# An antibody Fv against an Immunity protein 30 domain-containing protein

Target, a Flavobacteriaceae protein or possibly one domain of it: MEKYLQPIKDFIKKNKEDLDETEFICLQYEVTDQMEADKIGFEAVESILKLMEENPLVEFGTPGPFTHFIENFYTEKQQDYINLVKQSVAEKPTIHTIWLLHRIINGSENEKATILIEILKSISKNTEIQQEIRDVANNFLEYQEKKD

Starting Fv: VH: DVQLQESGPSLVKPSQTLSLTCSVTGDSKDSPRMSWIRKFPGNRLEYMGYVLSESFKFYNPSLKSRISITRDTSKNQYYLDLNSVTTEDTATYYCANEELDYWGQGTLVTVSA VL: DIVLTQSPATLSVTPGNSVSLSCRASQSVGGYLHWYQQKSHESPRLLIKAAPELLSGIPSRFSGSGSGTDFTLSINSVETEDFGMYFCQQNNFDLLTFGGGTKLEIK

Predicted structure:
Amino acid sequence: MEKYLQPIKDFIKKNKEDLDETEFICLQYEVTDQMEADKIGFEAVESILKLMEENPLVEFGTPGPFTHFIENFYTEKQQDYINLVKQSVAEKPTIHTIWLLHRIINGSENEKATILIEILKSISKNTEIQQEIRDVANNFLEYQEKKD
Amino acid sequence: DVQLQESGPSLVKPSQTLSLTCSVTGDSKDSPRMSWIRKFPGNRLEYMGYVLSESFKFYNPSLKSRISITRDTSKNQYYLDLNSVTTEDTATYYCANEELDYWGQGTLVTVSA
Amino acid sequence: DIVLTQSPATLSVTPGNSVSLSCRASQSVGGYLHWYQQKSHESPRLLIKAAPELLSGIPSRFSGSGSGTDFTLSINSVETEDFGMYFCQQNNFDLLTFGGGTKLEIK
Repeated sequence: MEKYLQPIKDFIKKNKEDLDETEFICLQYEVTDQMEADKIGFEAVESILKLMEENPLVEFGTPGPFTHFIENFYTEKQQDYINLVKQSVAEKPTIHTIWLLHRIINGSENEKATILIEILKSISKNTEIQQEIRDVANNFLEYQEKKD
Repeated sequence: DVQLQESGPSLVKPSQTLSLTCSVTGDSKDSPRMSWIRKFPGNRLEYMGYVLSESFKFYNPSLKSRISITRDTSKNQYYLDLNSVTTEDTATYYCANEELDYWGQGTLVTVSA
Repeated sequence: DIVLTQSPATLSVTPGNSVSLSCRASQSVGGYLHWYQQKSHESPRLLIKAAPELLSGIPSRFSGSGSGTDFTLSINSVETEDFGMYFCQQNNFDLLTFGGGTKLEIK
């Protein structure tokens, strides 16, 4: 996994103050294309989540190629995927990984959604978490309240 | 190269279900997720939702009680069902990928008695 | 919902002149604002992704600027094929919203 993600890490480091989103997304597509060609599987999910955890305020797209790559495993490894995203968000929340969790919530039955929403509530209340990240969690909590 | 084509009826009566199909052809490598968007008379665009699977999807809350978006991977087709239509549902309907990078040609659906 | 307000609603221009189209968001969308062109009887075409970045294959006379709540699409030396509708779109949240559009027409 490192050989695929190292170009991404280098790009973020080099452009820390002025990240060109289109160039970044194009680089992400190049990486995910190579990962698909090399038949990289579910083992990529944890590595991509860790990349996001190390860059908590970086936007990885709308939702972007890494999101698409890992979400493709949702059908065949649903519970394992949910557990990895849930644990990642609960332990090291980021603006992008909170969105990954919210995408799971949107497709979940009421009981499962309620359990996952509690993670967003915990983030919202934790004053040790950066305000930008708590704001994303609060926005999604408001969305879920109005949806009902 | 991916191509999207919407198909379905051009006229639907009020209270009926509007049902549309999006057919995907070409290299589908980067578009497993189709969205539906509609454009009303007067040029207002509304995002309707997307589907990845039965349990992984998003619907615009304003449509949630009436909308269903589904897929058939064996046919590479995506479906929109909108229940209980009124004349206010008259619009041109588009399918597109989730990022809205590329769109189908669109199909005009008129809801009229 | 994030409301995107586009102005002017209609912009009449002689080919060869330059124009600017405005999109204002009701709250910050960061850099997640996109611009589409829609010509008569065609589907929308993505011109600019994430505000300043021009997509491959789009003429260099198109440019985007802005961040947060105020965004501008500029067309230097408008050509006859540029006439049509222009929409801004944001996706900083799950519910994507569009501006009301600016019609670019020949003067």

The site is mostly helical. It includes the target's His68, Glu71, Asn72, Tyr74 and Gln78, an aromatic and polar stretch from Trp99 to Asn106, and Phe140 and Tyr143. A loop adds Glu59, Gly61, Thr62 and Pro63.

All structures and binding outcomes here are computed, not measured in the lab. Each candidate is built from and compared with the reference, the best design so far. Numbering is sequential along each chain.

## 1. Heavy-chain position 99

The heavy-chain Glu99Tyr variant is predicted to lose affinity. In CDR-H3, the glutamate rests against target Thr62 and Pro63 and hydrogen-bonds to His68 and the Gly64 backbone. Tyrosine trades all of this for packing and a hydrogen bond with target Tyr29. Other bonds rearrange, and heavy-chain Arg33 loses its link to target Asn72. A bulky neutral ring may suit this spot less than an acid does.

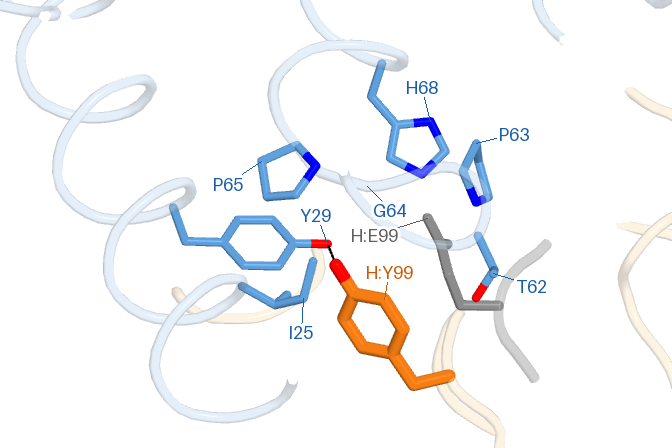
Heavy-chain Glu99Tyr, with the old side chain gray, the new one orange, and target residues including Tyr29, Thr62, Pro63 and His68 blue. In every panel, a dashed line is a polar contact in that particular model; some don't hold up in repeat predictions, and the text doesn't count them.

## 2. Heavy-chain position 33

The change is heavy-chain Arg33Ile, and the predicted hold on the target is looser. This CDR-H1 arginine forms a salt bridge with target Glu71, lies against His68, and hydrogen-bonds to Asn72 and the His68 backbone. Isoleucine can supply none of the polar contacts. The Fv adopts a different pose, with the isoleucine against target Trp99 and Phe140.

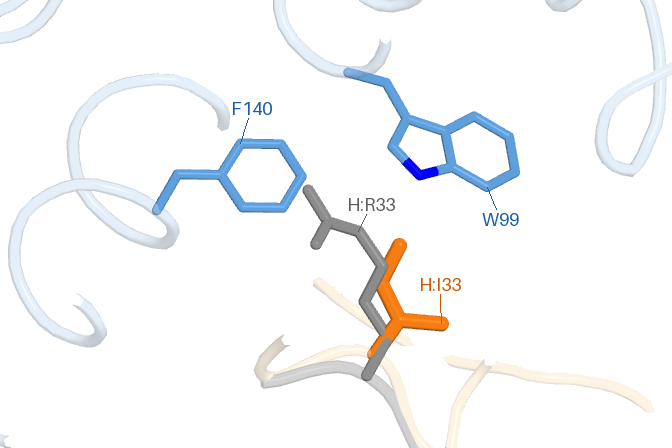
Heavy-chain Arg33Ile near target Trp99 and Phe140, with the old binder laid onto the new pose.

## 3. Heavy-chain position 56

Heavy-chain Phe56Asn is modelled as probably a worse binder. The CDR-H2 phenylalanine nestles among target Glu71, Tyr74, Arg103 and Ile104, whereas asparagine finds no lasting contact. The pose shifts, and heavy-chain Arg33 and Ser55 lose hydrogen bonds. The ring likely steadies the loop by covering nonpolar surface, including the carbon stems of charged side chains.

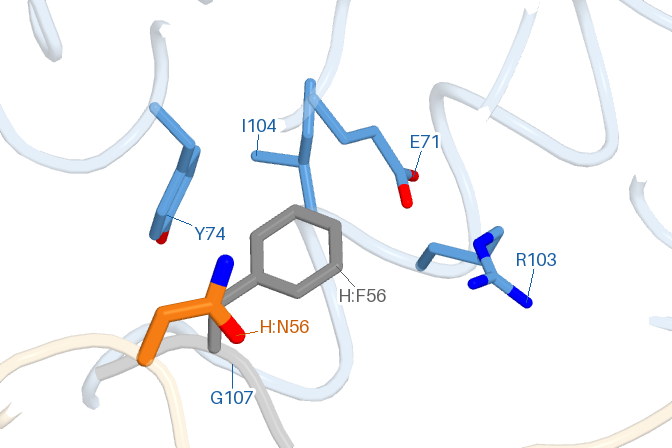
Heavy-chain Phe56Asn with target Glu71, Tyr74, Arg103 and Ile104.

## 4. Heavy-chain position 56, light-chain positions 50 and 93

The variant combining heavy-chain Phe56Ser with light-chain Ala50Gly and Phe93Tyr is predicted to lose much of its affinity. It cannot be placed reliably on the target, so its contacts are unknown. In the reference, light-chain Ala50 touches target Glu21, while light-chain Phe93 has no consistent partner. Losing the heavy-chain ring is a plausible cause given candidate 3, but none of these changes is tested alone.

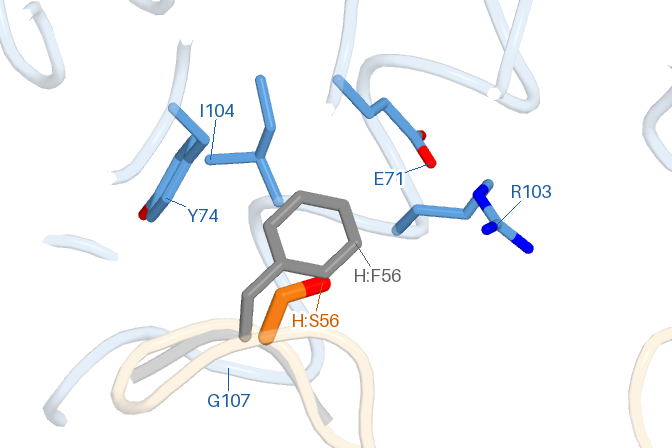
Heavy-chain Phe56Ser laid onto the reference pose, with target Glu71, Tyr74, Arg103 and Ile104.

## 5. Heavy-chain position 55

With heavy-chain Ser55Ala, the computed hold is looser. The serine hydroxyl in CDR-H2 hydrogen-bonds to target Gln78, while alanine only grazes that residue and its surroundings. The salt bridge between heavy-chain Arg33 and target Glu71 also disappears, suggesting that this small polar contact helps align its neighbours.

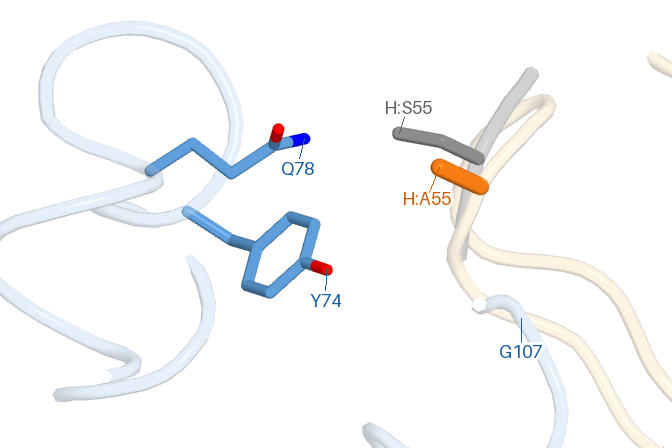
Heavy-chain Ser55Ala with target Tyr74, Gln78 and Gly107.

## 6. Heavy-chain position 32

Heavy-chain Pro32Thr is probably neutral for predicted binding. Neither residue at this CDR-H1 position keeps in contact with the target. Nearby, heavy-chain Asp30 gains a hydrogen bond to target Tyr29 without evident benefit, and the change is not kept.

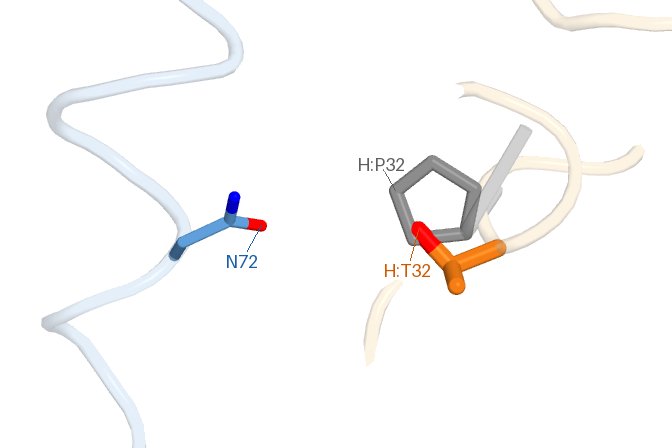
Heavy-chain Pro32Thr with target Asn72.

## 7. Light-chain position 94

The light-chain Asp94Asn variant suffers a large loss of predicted affinity. The CDR-L3 aspartate hydrogen-bonds to target Trp99, His102 and Asn106; with asparagine, no dependable pose emerges. The two side chains are similar in size, but the amide removes the charge and turns an acceptor into a donor. This cluster of target donors appears to need a carboxylate.

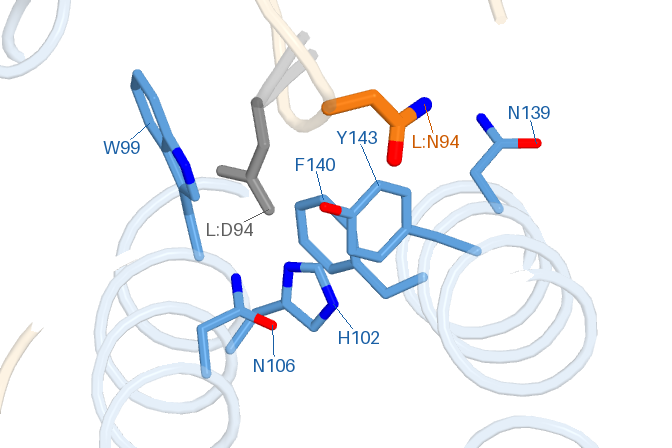
Light-chain Asp94Asn with target Trp99, His102, Asn106 and Phe140.

## 8. Light-chain position 91

The change is light-chain Asn91Leu, and the expected hold is neither tighter nor looser. In CDR-L3, asparagine both touches target Thr62 and hydrogen-bonds to it. Leucine retains only the packing, so the side-chain bond seems dispensable. The reference keeps asparagine.

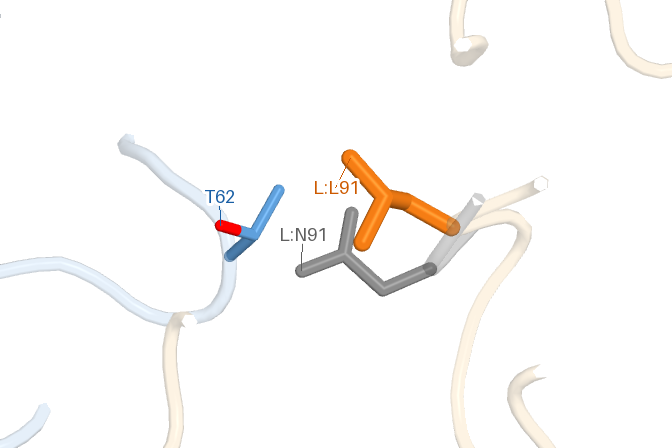
Light-chain Asn91Leu with target Thr62.

## 9. Heavy-chain positions 53 and 57, light-chain position 94

Heavy-chain Ser53Thr and Lys57Gly with light-chain Asp94Asn are expected to make a far worse binder. The candidate has no trustworthy pose. In the reference, the two CDR-H2 residues only skim the target, the serine at Tyr74 and Thr75 and the lysine at Asn106 and Gly107. Asp94Asn has a similar effect alone and could account for the result, leaving the other two unresolved.

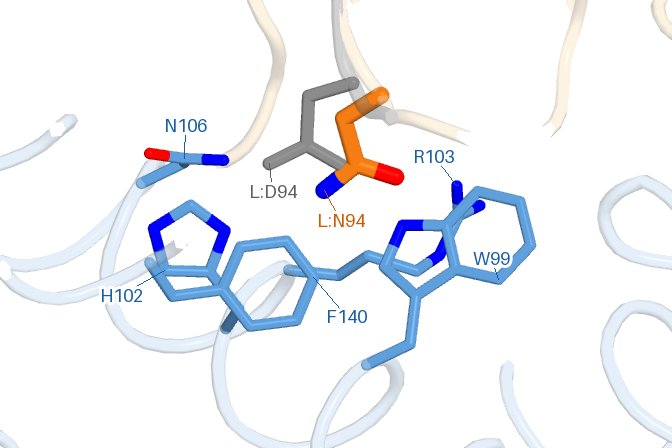
Light-chain Asp94Asn laid onto the reference pose, with target Trp99, His102, Arg103 and Asn106.

## 10. Heavy-chain position 50

The heavy-chain Tyr50Ser variant loses modelled affinity. The CDR-H2 tyrosine hydrogen-bonds to target Arg103, while the much shorter serine has no stable contact. Light-chain Asp94 gains packing against target Trp99, but heavy-chain Arg33 and Ser55 lose hydrogen bonds to target His68, Asn72 and Gln78. The tyrosine may therefore matter as a support for the surrounding loops.

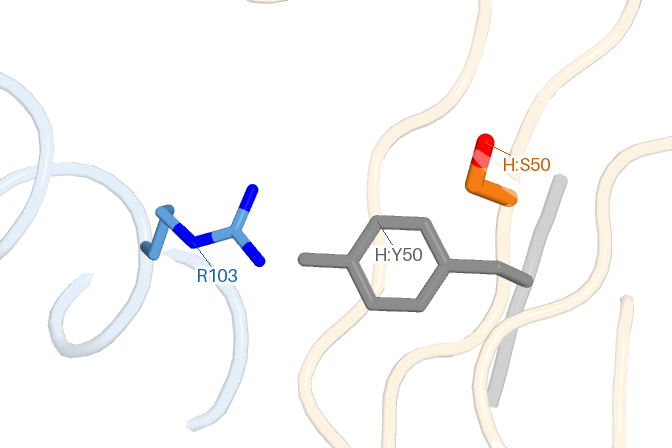
Heavy-chain Tyr50Ser with target Arg103.

## 11. Heavy-chain position 56

With heavy-chain Phe56Lys, the predicted hold is far looser, and no reliable pose is found. The change removes the ring that lies against target Glu71, Tyr74, Arg103 and Ile104. Lysine could in principle pair with Glu71, but it would also bring positive charge near Arg103. Like candidate 3, this points to a need for nonpolar packing.

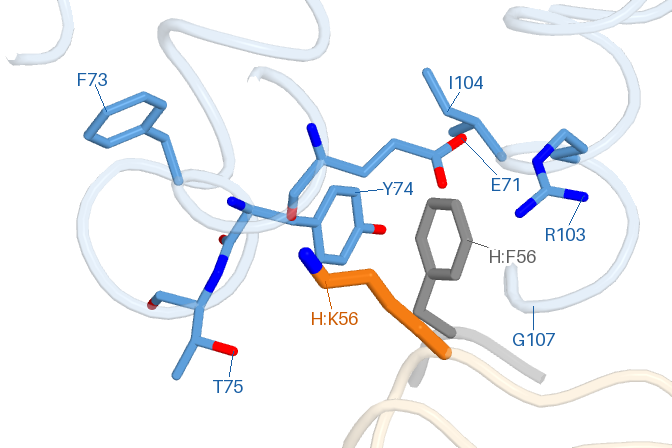
Heavy-chain Phe56Lys laid onto the reference pose, with target Glu71, Tyr74, Arg103 and Ile104.

## 12. Heavy-chain position 29, light-chain positions 53 and 94

Heavy-chain Lys29Leu with light-chain Glu53Asp and Asp94Ser is modelled as probably a much worse binder, and its placement is uncertain. In the reference, the lysine brushes target Asp33 and Glu36, and the CDR-L2 glutamate touches target Thr22 near the like-charged Asp20. Removing the carboxylate at position 94 is the likeliest cause given candidate 7, though the other changes may contribute.

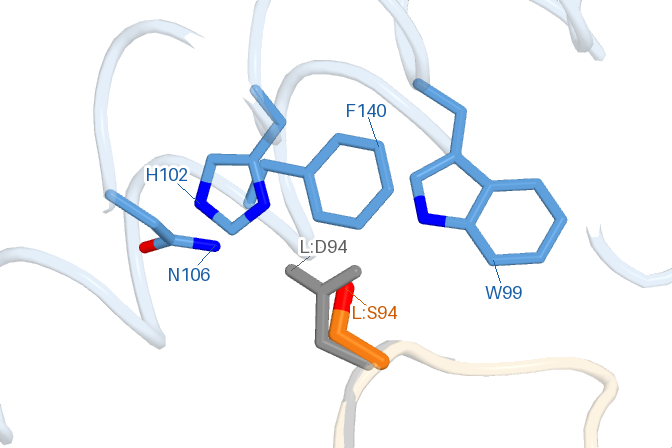
Light-chain Asp94Ser laid onto the reference pose, with target Trp99, His102, Asn106 and Phe140.

## 13. Heavy-chain position 33

The heavy-chain Arg33Leu variant is expected to lose affinity. Leucine gives up the arginine's bonds to target His68, Glu71 and Asn72 and makes only glancing contact with Arg103. New backbone hydrogen bonds form elsewhere, but heavy-chain Glu99 loses its packing against target Thr62 and Pro63. Both hydrophobic replacements suggest that the arginine's polar network outweighs any repulsion from target Arg103.

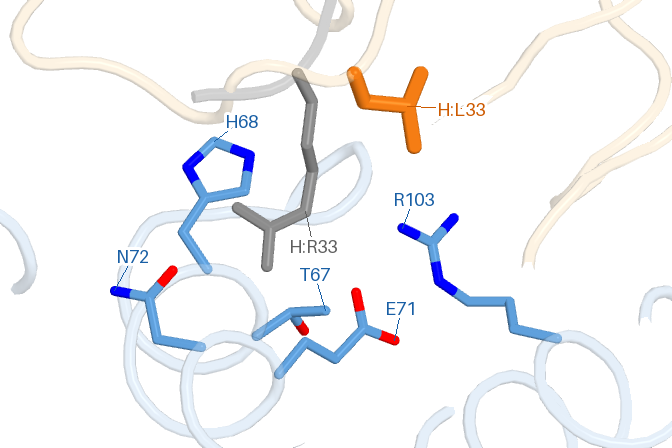
Heavy-chain Arg33Leu with target His68, Glu71, Asn72 and Arg103.

## 14. Light-chain position 91

The change is light-chain Asn91His, and the computed hold is tighter. Histidine stays against target Thr62 but drops the asparagine's hydrogen bond. Leucine does the same without benefit, so the contacts do not explain the gain. This candidate replaces the starting design as the reference.

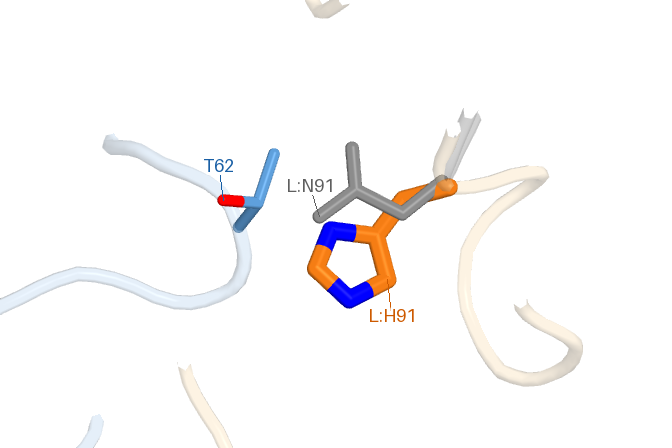
Light-chain Asn91His with target Thr62.

## 15. Heavy-chain position 99, light-chain positions 31 and 92

Heavy-chain Glu99Asp with light-chain Gly31Ser and Asn92His is predicted to make a better binder. The shorter aspartate keeps the charge but loses the bond to the target's Gly64 backbone, only brushing Tyr29, Thr62, Pro63 and His68. In CDR-L1, serine hydrogen-bonds to target Glu21, which glycine scarcely reaches. Light-chain position 92 has no regular partner before or after.

Elsewhere, heavy-chain Ser55 gains a hydrogen bond to target Tyr74 and light-chain His91 gains one to the target's Thr62 backbone, while heavy-chain Tyr50 loses its bond to target Arg103. The new bonds may outweigh the lost ones, but no single change can be credited. All three pass into the reference.

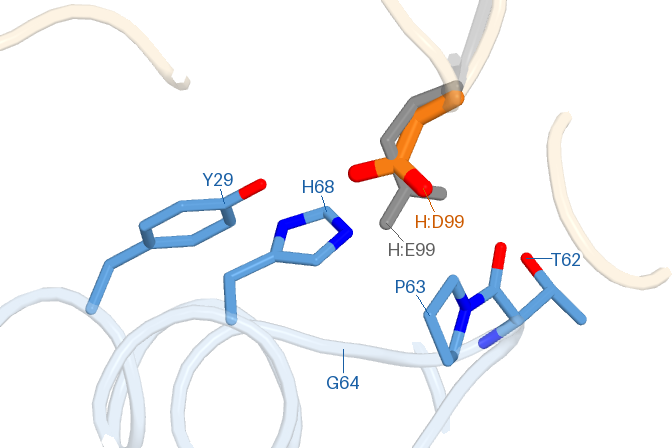
Heavy-chain Glu99Asp with target Tyr29, Thr62, Pro63, Gly64 and His68.

## 16. Heavy-chain positions 50, 53 and 99

The variant with heavy-chain Tyr50Trp, Ser53Pro and Asp99Tyr shows a steep fall in predicted affinity. Tryptophan leans on target Arg103, which the reference tyrosine only grazes. Proline loses the serine's faint contact with target Tyr74 and Thr75, and position 99 still touches the target only lightly.

The pose shifts, bringing the heavy-chain framework against target Lys146 and Asp148, while heavy-chain Arg33 and Ser55 lose hydrogen bonds. Added bulk and a stiffer CDR-H2 may together unseat the Fv. The reference stays as it is.

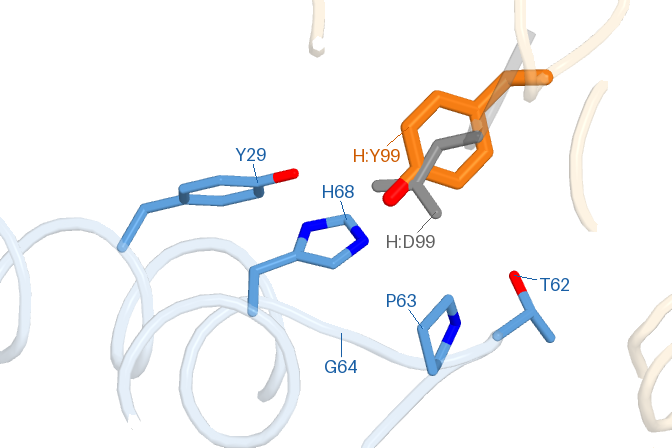
Heavy-chain Asp99Tyr with target Tyr29, Thr62, Pro63, Gly64 and His68.

## 17. Light-chain position 91

With light-chain His91Asn, which restores the starting residue, the modelled hold is tighter. Both residues sit against target Thr62 and form a hydrogen bond with it, histidine to the target's backbone and asparagine through its own. Heavy-chain Phe56 loses its packing against target Ile104. These contacts offer no clear reason for the gain. The preference is opposite to that in candidate 14, so it may depend on the changes adopted since. This candidate becomes the reference.

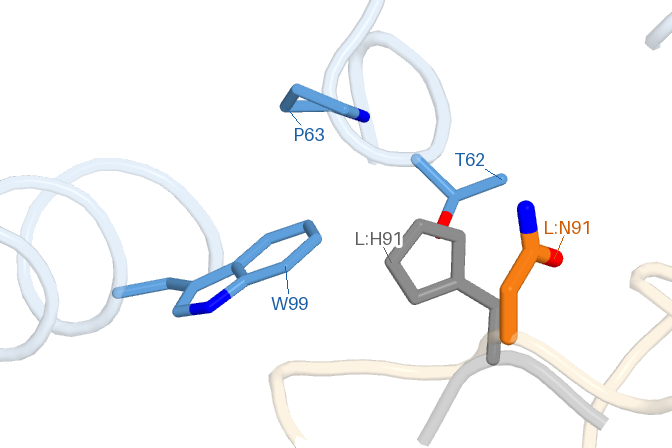
Light-chain His91Asn with target Thr62, Pro63 and Trp99.

## The resulting design

Candidate 17 is the best overall: VH: DVQLQESGPSLVKPSQTLSLTCSVTGDSKDSPRMSWIRKFPGNRLEYMGYVLSESFKFYNPSLKSRISITRDTSKNQYYLDLNSVTTEDTATYYCANEDLDYWGQGTLVTVSA VL: DIVLTQSPATLSVTPGNSVSLSCRASQSVGSYLHWYQQKSHESPRLLIKAAPELLSGIPSRFSGSGSGTDFTLSINSVETEDFGMYFCQQNHFDLLTFGGGTKLEIK

It differs from the start by heavy-chain Glu99Asp and light-chain Gly31Ser and Asn92His. It is predicted to bind far better, with a confidently modelled interface. In this complex, light-chain His92 hydrogen-bonds to target Glu59, and the bond to target Glu21 comes from light-chain Tyr32 instead of Ser31.

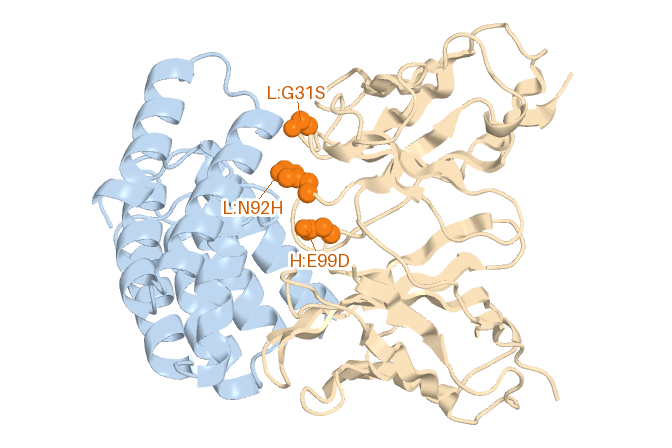
The whole final complex, with the target pale blue, the binder pale orange and side chains that differ from the start as orange spheres.

## What this target wants from a binder

The predictions favor three anchors. Light-chain Asp94 offers a carboxylate to target Trp99, His102 and Asn106. Heavy-chain Phe56 lays a nonpolar ring against target Glu71, Tyr74 and Arg103. Heavy-chain Arg33 extends a long, positive side chain to target Glu71 and Asn72.

Around these, they favor a hydroxyl at heavy-chain 55, tyrosine at heavy-chain 50 and an acid at heavy-chain 99, where aspartate is supported only together with light-chain Ser31 and His92. Light-chain 91 accepts several side chains that pack against target Thr62, and heavy-chain 32 tolerates threonine.

Other contacts are present but not tested individually. Heavy-chain Glu98 forms a salt bridge with target Arg103, heavy-chain Phe58 and Pro61 meet target Tyr143, light-chain Tyr32 covers the target loop around Gly61, and light-chain Phe93 lies against target Trp99, Val136 and Phe140.

The predictions argue against neutralizing light-chain 94, making heavy-chain 56 polar or charged, and making heavy-chain 33 aliphatic. They also disfavor shrinking heavy-chain 50 to serine, removing the hydroxyl at heavy-chain 55 and placing tyrosine at heavy-chain 99.